Designing a small helical binder against a bacterial transcriptional regulator

The target is a transcriptional regulator from Candidatus Rokubacteria bacterium, and the sequence used here may be only one domain of the full protein. Everything described below, the structures as well as the outcomes, comes from computation, and no assay has tested any of it.

Target sequence: MGSQATAAGVKTAEFRHARSCHNHLAGRSGVVLLEDLLARGWVVQERKAYVLTDLGHLELTRRGFALRPAMKGLGCTDLTERRDHLAGPLGRALLDALLAHGRLARRRSSRELLVRRRIL

The site combines three kinds of surface. A greasy patch is formed by Val10 and Phe15, near the target's N-terminus. Strand residues, including Leu74, Cys76 and Thr77, offer small side chains and exposed backbone. Around these sit basic or potentially basic residues: Lys48, Arg92, Arg111, His22 and His24.

The binder is a minibinder of 92 residues, and it meets the target with its first and third helices.

Starting binder: SKVDDLLESFYKKSDKIISDFENKKNPTKKDLKNVYKDLKNTHKKHLKKLKKIAKSDEEYKDAKEFLDFDYAQSLIYFGSYVEVNHPELLNQ

The predicted pose of the binder on its target:
């Protein structure tokens, strides 16, 4: 585990796994999160936007996430994964909630994230 | 390190440039052009400073990859933001 957070970190397993991109979860963890939300029907894609469904709002509220109903996000193509991670208001709210619940933690830089527990 | 501080500065400055646009109620095409200009200039200035403070060619190369990555990802994010929230500003 103990990766050296350095300038050469863009290709490290840790950086690819989880990082912050303009206050939303990026990296493999971010891509998997969005794909999981879609697969569960908790979020639906409408063109280039993503919208929290009633089911998603209910299920995330049960898990302690304080989200508004029908909250919207947007797709942001992840450069390392070449798939979308969830950005915009919904993406920021999920990152904030994951940090608050201790499922993610910030490392020394504001970009680096550590996955401490299962995200969902 | 000075290089790590420079990389953090770029991330924070890029985020502020974009978030200031996001907080505008009625952004204009000029506001849009200014974001791209400011991101590009910020990237350019940080590369120049990196050249001055890197202790080796290897450190310079590695840090440049990180700056270039952050810049590209910021452009992708901002492009998506505009397309979703202000599509009228694109191609009119």
């Amino acid at each position: 585990m103990g990766s050296q957070a350095t300038a050469a970190g863009v290709k490290t397993a840790e950086f690819r796994h989880a990082r912050s991109c303009h206050n939303h979860l990026a990296g493999r963890s971010g891509v998997v999160l969005l794909e999981d939300l879609l697969a569960r029907g908790w979020v639906v894609q409408e063109r280039k936007a993503y919208v929290l469904t009633d089911l998603g709002h209910l299920e995330l509220t049960r898990r302690g996430f304080a989200l508004r109903p029908a909250m919207k996000g947007l797709g942001c193509t992840d450069l390392t994964e070449r798939r979308d991670h969830l950005a915009g208001p919904l993406g920021r709210a999920l990152l904030d909630a994951l940090l608050a619940h201790g499922r993610l933690a910030r490392r020394r830089s504001s970009r680096e994230l550590l996955v401490r527990r299962r995200i969902l | 390190s000075k290089v790590d501080d420079l990389l953090e500065s770029f991330y924070k400055k890029s985020d502020k440039i974009i978030s200031d646009f996001e907080n505008k109620k009625n952004p204009t095409k000029k506001d849009l052009k200014n974001v791209y200009k400011d991101l590009k200039n910020t990237h350019k200035k940080h590369l120049k400073k990196l050249k001055k403070i890197a202790k080796s060619d290897e450190e310079y190369k590695d840090a440049k990859e990180f700056l270039d990555f952050d810049y590209a990802q910021s452009l992708i994010y901002f492009g998506s933001y505009v397309e979703v929230n202000h599509p009228e500003l694109l191609n009119q």

In the starting model, helix 3 does most of the work. The binder's Phe66 and Phe69 pack on the target's Val10 and Phe15, while the Gln73 side chain hydrogen-bonds to the backbone of the target's Thr77 and Leu79. Tyr77 packs among the target's His22, His24, Leu74, Cys76 and Ala87 and hydrogen-bonds to Arg92. Asp70 and Glu83 form salt bridges with the target's Arg111 and Lys48. From helix 1, Glu8, Tyr11 and Asp15 add mostly polar contacts.

The first design carries the change Ser80→His on helix 3. The binder's Ser80 hydrogen-bonds to the backbone of the target's Gly75. The predicted effect is negative, so the starting binder remains the working design. His80 keeps the bond to Gly75 and also packs on the target's Cys76 and Thr77, so the contacts alone don't explain the loss. The larger side chain may simply fit less well here.

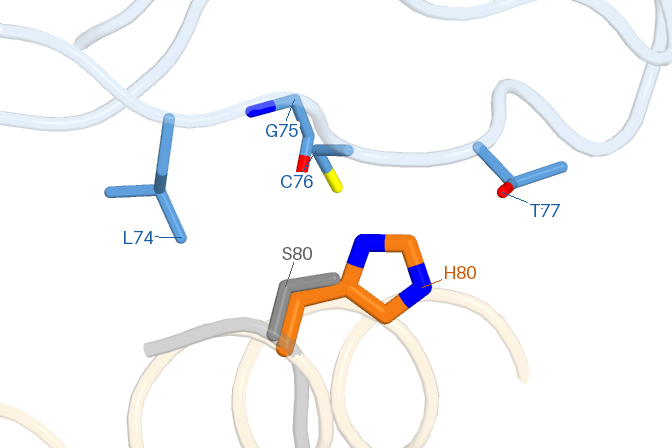
Close-up of Ser80→His, with the old side chain in gray, the new one in orange and the target's Leu74, Gly75, Cys76 and Thr77 in blue. Throughout, dashed lines are the polar contacts of just the one model drawn; only those that persist from model to model count as bonds in the text.

The next design changes Val84→Phe, near the end of helix 3, where the binder's valine packs on the target's Lys48 and Leu74. It is expected to be a weaker binder and is set aside. Phe84 still packs on Leu74 but exchanges Lys48 for Ala49. Both side chains are nonpolar, so the greater size of phenylalanine is the likelier problem.

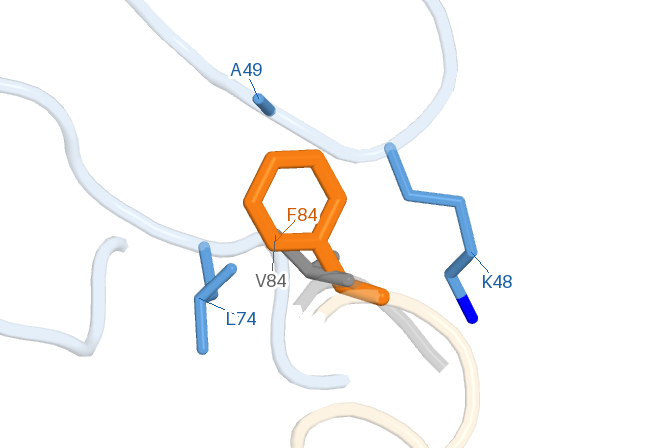
Close-up of Val84→Phe beside the target's Lys48, Ala49 and Leu74.

At the same position, another design has Val84→Met, replacing the same valine contacts with Lys48 and Leu74. Again the predicted effect is negative, and the working design stands. Met84 ends up on the target's Ala49 and Leu74, just as the phenylalanine did. Methionine is flexible and not aromatic, so the shared feature that fits both results is a side chain longer than valine's.

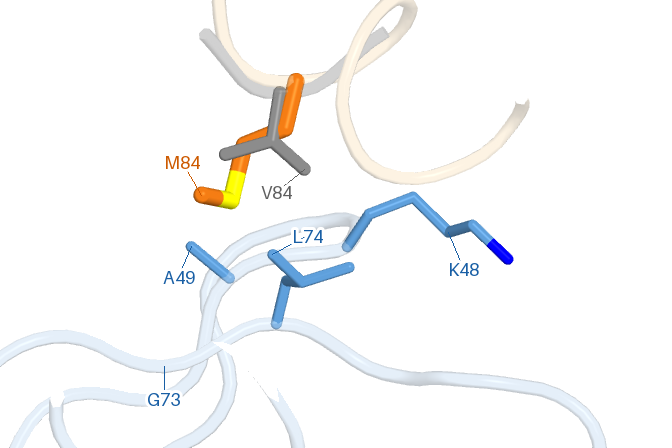
Close-up of Val84→Met with the target's Lys48, Ala49, Gly73 and Leu74.

Asp62→Glu comes next, at the start of the helix 3 contact surface, where the binder's aspartate packs on the target's Ala8. This change is predicted to make essentially no difference, and it is not carried forward. Glu62 has no lasting contact with the target. The charge is the same in both, and the lost touch on Ala8 probably contributed little.

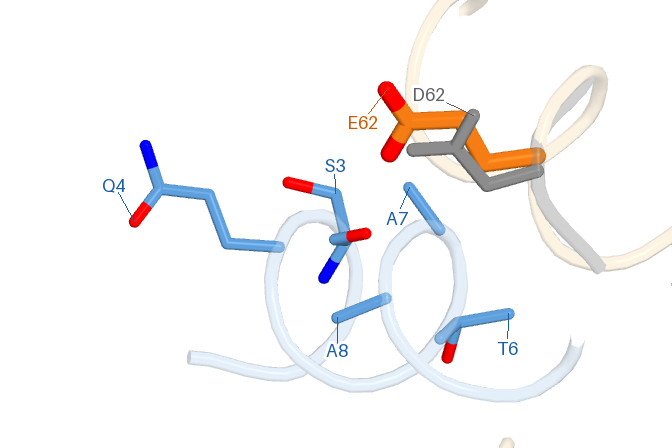
Close-up of Asp62→Glu near the target's Ser3, Gln4, Thr6, Ala7 and Ala8.

The following design makes the change Tyr81→Ile on helix 3. The binder's tyrosine packs on the target's Leu74. This one is expected to be a stronger binder, and it becomes the working design. Ile81 itself only grazes Leu74, while the binder's Asp15, over on helix 1, now packs on the target's His22. The direct contacts don't account for the gain, though a smaller, wholly nonpolar side chain may suit the neighborhood of Leu74 better.

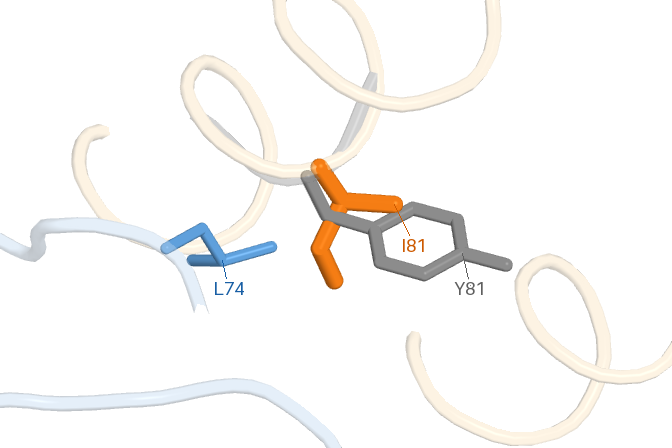
Close-up of Tyr81→Ile at the target's Leu74.

With Ile81 in place, Val84→Phe is modelled again. The binder's Val84 now packs on the target's Lys48, Ala49 and Leu74. The design is predicted to bind less well than the working design, which stays as it is. Phe84 holds Ala49 and Leu74 but not Lys48, and the binder's Tyr77 no longer packs on Leu74. Excess size remains a reasonable explanation, since the smaller neighbor at position 81 has not made phenylalanine acceptable.

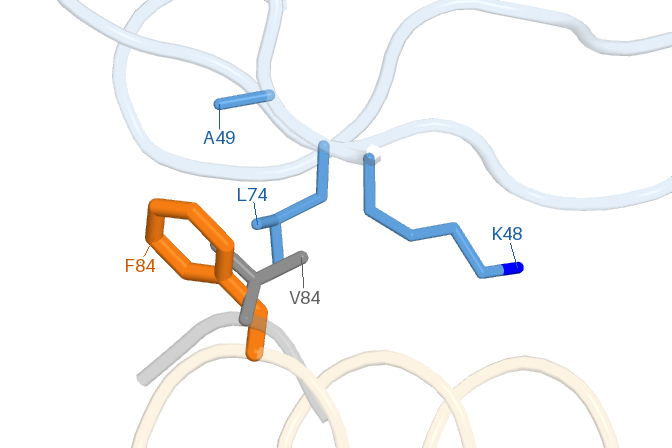
Close-up of Val84→Phe in the design with Ile81, showing the target's Lys48, Ala49 and Leu74.

Ser74→Tyr falls in the middle of helix 3, where the binder's serine hydrogen-bonds to the target's His22. The predicted effect is strongly negative, and the change is dropped. The model finds no reliable placement for this variant, so its contacts can't be read. A likely reason is bulk: tyrosine is far larger than serine, and this position already sits close against the target.

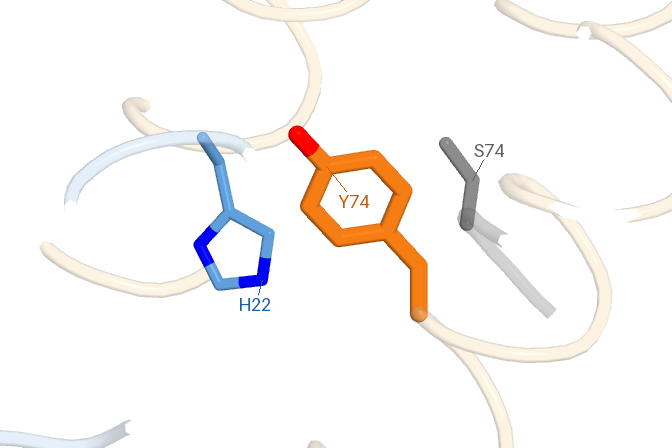
Close-up of Ser74→Tyr at the target's His22.

On helix 1, the next design has Ser14→Met. The binder's Ser14 only brushes the target's His22. The predicted effect is positive, and Met14 is carried forward alongside Ile81. Met14 touches His22 as lightly as the serine did, and no other contact is seen to change, so the interface doesn't explain the improvement.

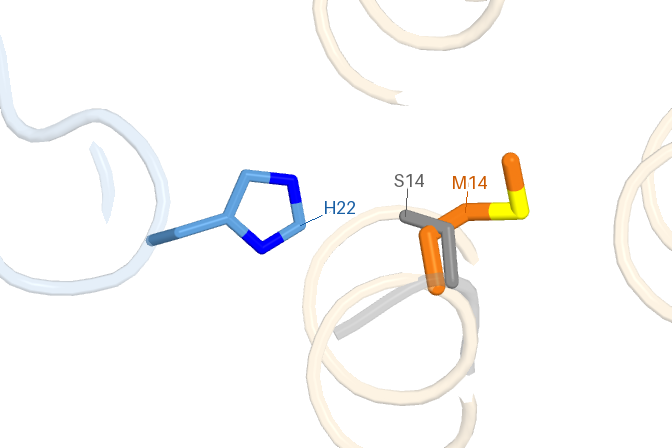
Close-up of Ser14→Met near the target's His22.

Val84→Phe now appears on the design that holds both Met14 and Ile81. The binder's valine packs on the target's Lys48, Ala49 and Leu74, as before. This design too is expected to be a weaker binder, and the working design is unchanged. This time Phe84 keeps Lys48 and Leu74 and gives up Ala49. Losing Lys48 therefore can't be the general cause, whereas side-chain size still fits every variant at this position.

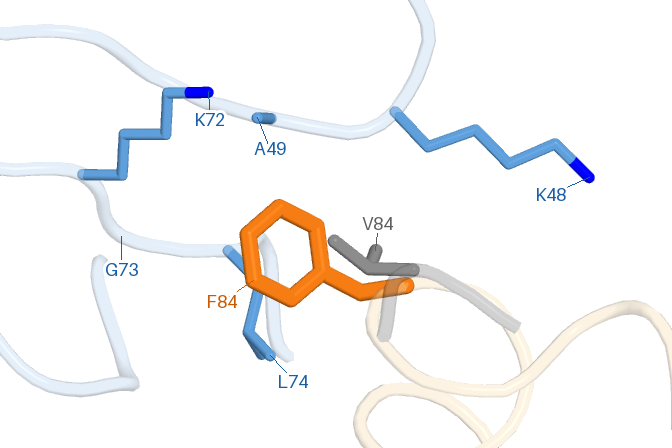
Close-up of Val84→Phe in the design with Met14 and Ile81, showing the target's Lys48, Ala49, Lys72, Gly73 and Leu74.

The next change, Ile81→Tyr, restores the starting residue at position 81 while Met14 stays. The binder's Ile81 lies lightly against the target's Leu74. The prediction is for weaker binding, so Ile81 is kept. Tyr81 also makes only slight contact with Leu74, and the binder's Val84 stops packing on that same leucine. The preference for isoleucine thus holds with either residue at position 14, and crowding by the bulkier tyrosine is a plausible cause.

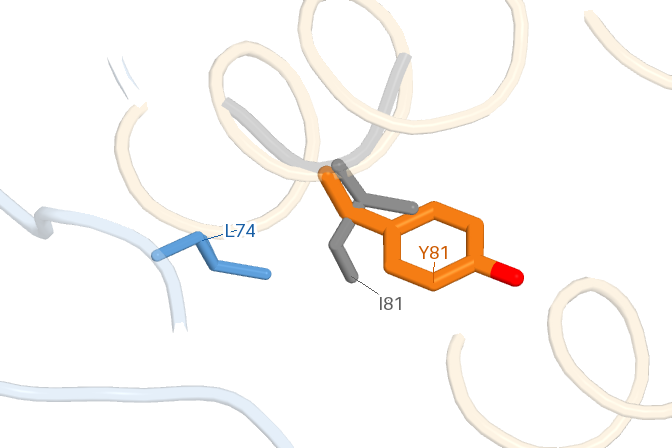
Close-up of Ile81→Tyr at the target's Leu74.

Position 80 returns with Ser80→Trp. The binder's serine still hydrogen-bonds to the backbone of the target's Gly75. The predicted effect is heavily negative, and serine stays. No dependable placement emerges for the tryptophan variant, so there are no contacts to interpret. Together with the milder loss for histidine, this suggests that the position has little room for a large ring.

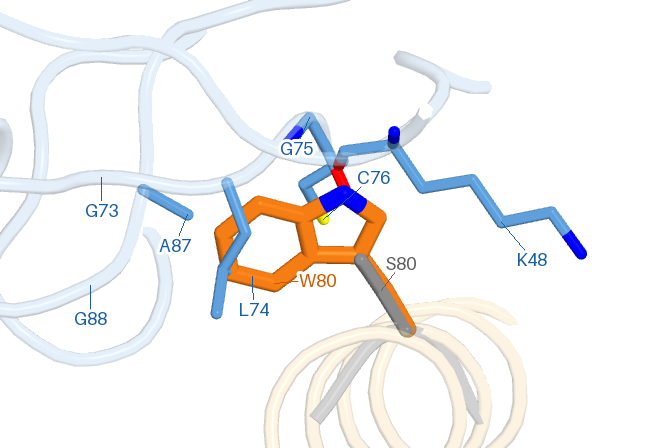
Close-up of Ser80→Trp, with the variant laid onto the earlier design's pose, and the target's Lys48, Gly73, Leu74, Gly75, Cys76, Ala87 and Gly88.

Another design has Glu65→Val, at the helix 3 end nearest the greasy patch. The binder's Glu65 just reaches the target's Val10. Predicted binding is about level with that of the working design, which keeps its glutamate. Val65 does pack on Val10, a sensible pairing of nonpolar groups, yet the added contact brings no visible benefit. Nor does the glutamate's charge appear to be essential.

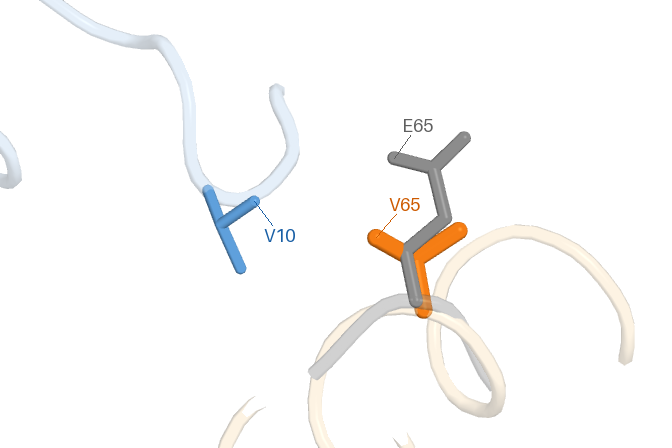
Close-up of Glu65→Val at the target's Val10.

Near the start of helix 1, the next change is Leu7→Phe. The binder's Leu7 packed on the target's Ala7 in the starting model but has no lasting contact in the working design. The design is expected to be a stronger binder, and Phe7 joins Met14 and Ile81. Phe7 packs on the target's Ala5. Around it, the backbone of the binder's Asp4 hydrogen-bonds to the target's Ser109, Tyr11 packs on Ser109, and Asp15 forms a salt bridge with Arg111. In exchange, Glu8 loses its hydrogen bonds to Ser110, and Tyr11 loses the one to the backbone of Ser20. The larger nonpolar ring probably helps by reaching a surface that leucine does not.

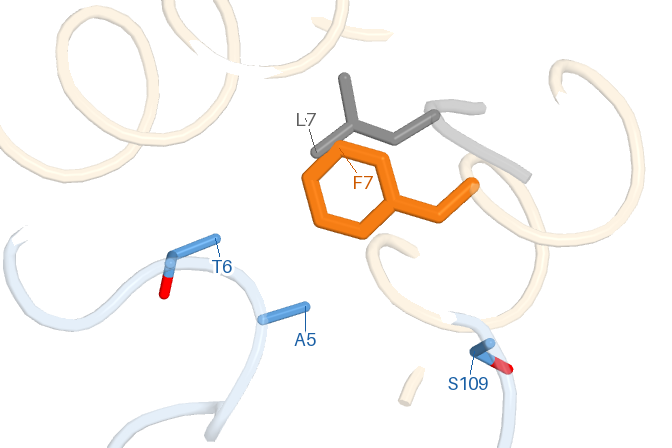
Close-up of Leu7→Phe with the target's Ala5, Thr6 and Ser109.

Glu83→Tyr alters the binder residue that packs on the target's Lys48 and forms a salt bridge with it. The predicted effect is strongly negative, and glutamate is retained. Tyr83 still packs on Lys48, but the salt bridge is gone. On helix 1, Asp4 and Glu8 lose their contacts with Ser109, and Phe7 leaves Ala5. The loss of a negative charge facing a lysine is the most direct explanation.

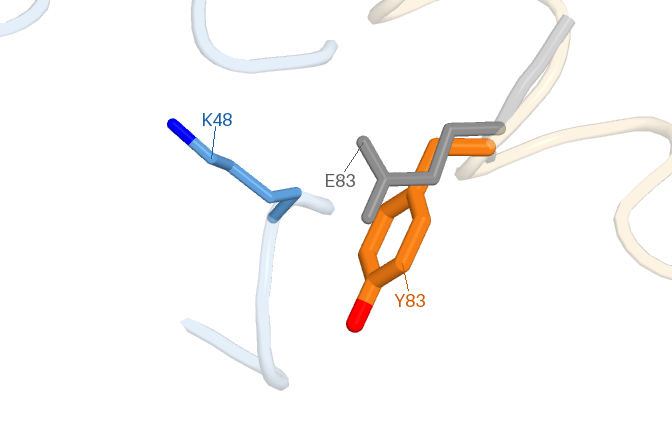
Close-up of Glu83→Tyr at the target's Lys48.

Back on helix 1, Glu8→Phe replaces a glutamate that packs on the target's Ser109 in the working design. This is predicted to be a much weaker binder, and it goes no further. Phe8 finds no steady partner on the target. Asp4, Phe7 and Tyr11 also lose their contacts with Ser109 and Ala5, and Tyr11 turns to His22 instead. A large greasy side chain is probably a poor match for this polar stretch.

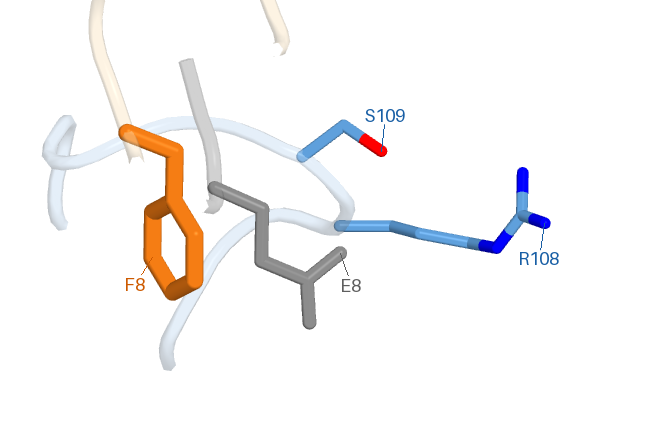
Close-up of Glu8→Phe near the target's Arg108 and Ser109.

At position 65, the change is now Glu65→Arg. The binder's glutamate lightly touches the target's Val10 and Lys11. The predicted effect is severely negative, and the working design stays put. Arg65 brings a positive charge close to Lys11, and the helix 1 contacts with Ser109 are lost. Repulsion between like charges is the probable cause, which also fits the uncharged valine having been tolerated.

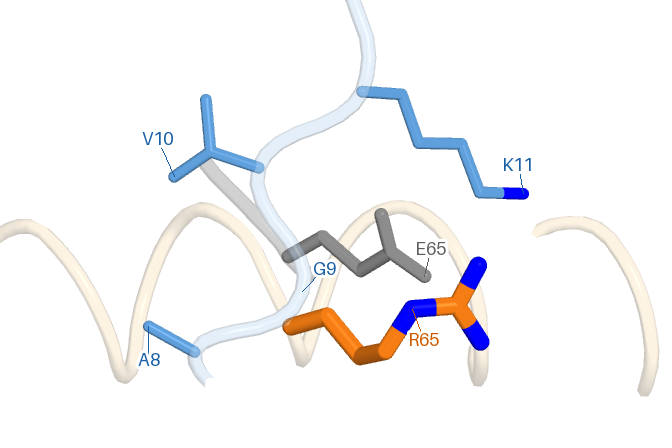
Close-up of Glu65→Arg with the target's Ala8, Gly9, Val10 and Lys11.

Phe66→Tyr concerns a binder residue that packs on the target's Ala5, Gly9, Val10 and Phe15. The change is predicted to be close to neutral, and phenylalanine remains. Tyr66 adds a hydrogen bond to the backbone of Gly9 and still packs on Gly9, Val10 and Phe15, but both it and Phe7 lose Ala5. The new polar contact and the lost packing may roughly cancel.

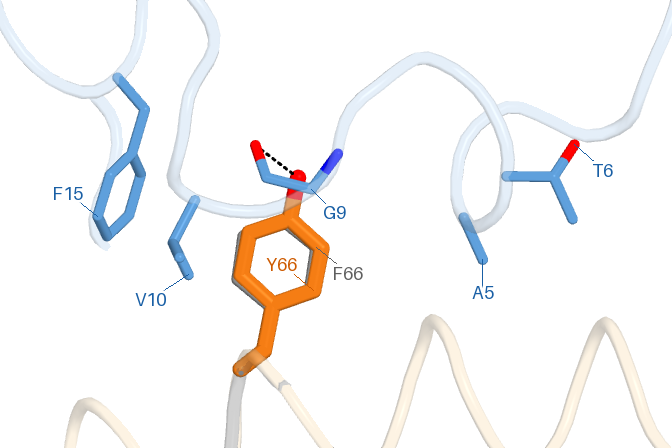
Close-up of Phe66→Tyr among the target's Ala5, Thr6, Gly9, Val10 and Phe15.

The next design has Glu22→Lys, toward the far end of helix 1, where the binder's glutamate forms a salt bridge with the target's Arg92. It is expected to be a far weaker binder, and Glu22 is kept. The model gives no trustworthy placement, so the contacts offer no detail. Reversing the charge would set lysine against arginine, and that alone could plausibly account for the result.

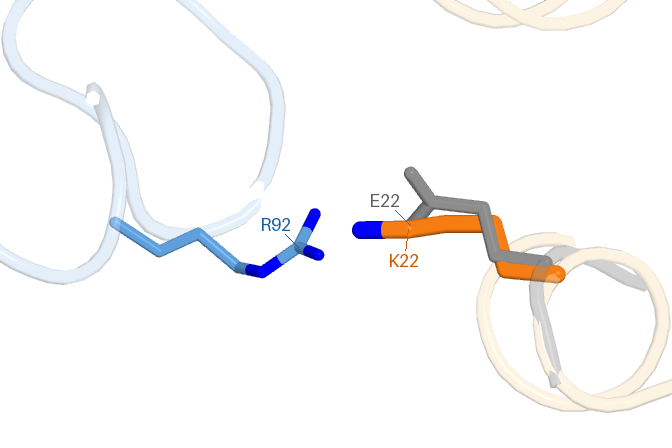
Close-up of Glu22→Lys, with the variant laid onto the earlier design's pose, at the target's Arg92.

The best design is therefore the starting binder with three changes: Leu7→Phe, Ser14→Met and Tyr81→Ile. It is predicted to be a much stronger binder than the start, and the model places its interface with confidence.

Final design: SKVDDLFESFYKKMDKIISDFENKKNPTKKDLKNVYKDLKNTHKKHLKKLKKIAKSDEEYKDAKEFLDFDYAQSLIYFGSIVEVNHPELLNQ

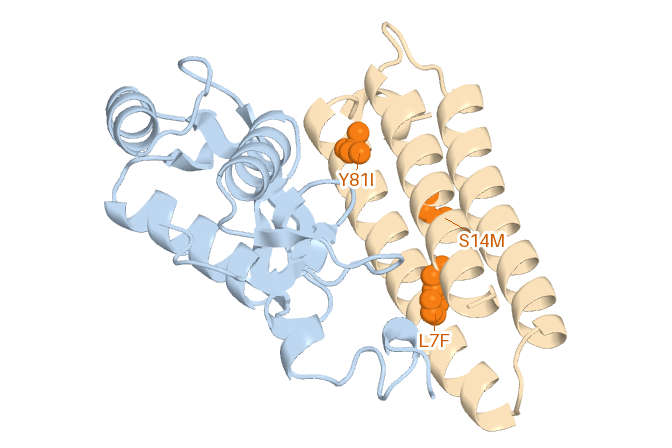
The whole final complex, with the target in pale blue, the binder in pale orange and the side chains that differ from the start as orange spheres.

What the predictions favor is a binder that matches each part of this site in charge and size. Opposite the target's basic residues, it wants acids. Glu83 facing Lys48 and Glu22 facing Arg92 are both costly to replace in the models, and Asp15 and Asp70, though never varied, both pair with Arg111. Position 65 tolerates a neutral residue but not a positive one near Lys11.

Against the greasy patch, it wants aromatic side chains. Phe7 is favored over leucine beside Ala5, position 66 accepts phenylalanine or tyrosine about equally, and Phe69 packs on Val10 and Phe15, though it was not varied. Position 8, next to Ser109, favors glutamate over phenylalanine.

Along the target's strands, small residues do best. Serine is favored at positions 74 and 80 over every larger residue modelled there, valine at 84 over phenylalanine and methionine, and isoleucine at 81 over tyrosine. Gln73 and Tyr77 make many contacts here and look worth keeping, but that rests on the modelled contacts alone. Met14 is favored for reasons the interface doesn't reveal.

The things to avoid are positive charge near Lys11 or Arg92, and bulk where helix 3 runs close to the strands. An added contact is also no guarantee of better predicted binding: His80 and Val65 each gained packing without any gain in the prediction.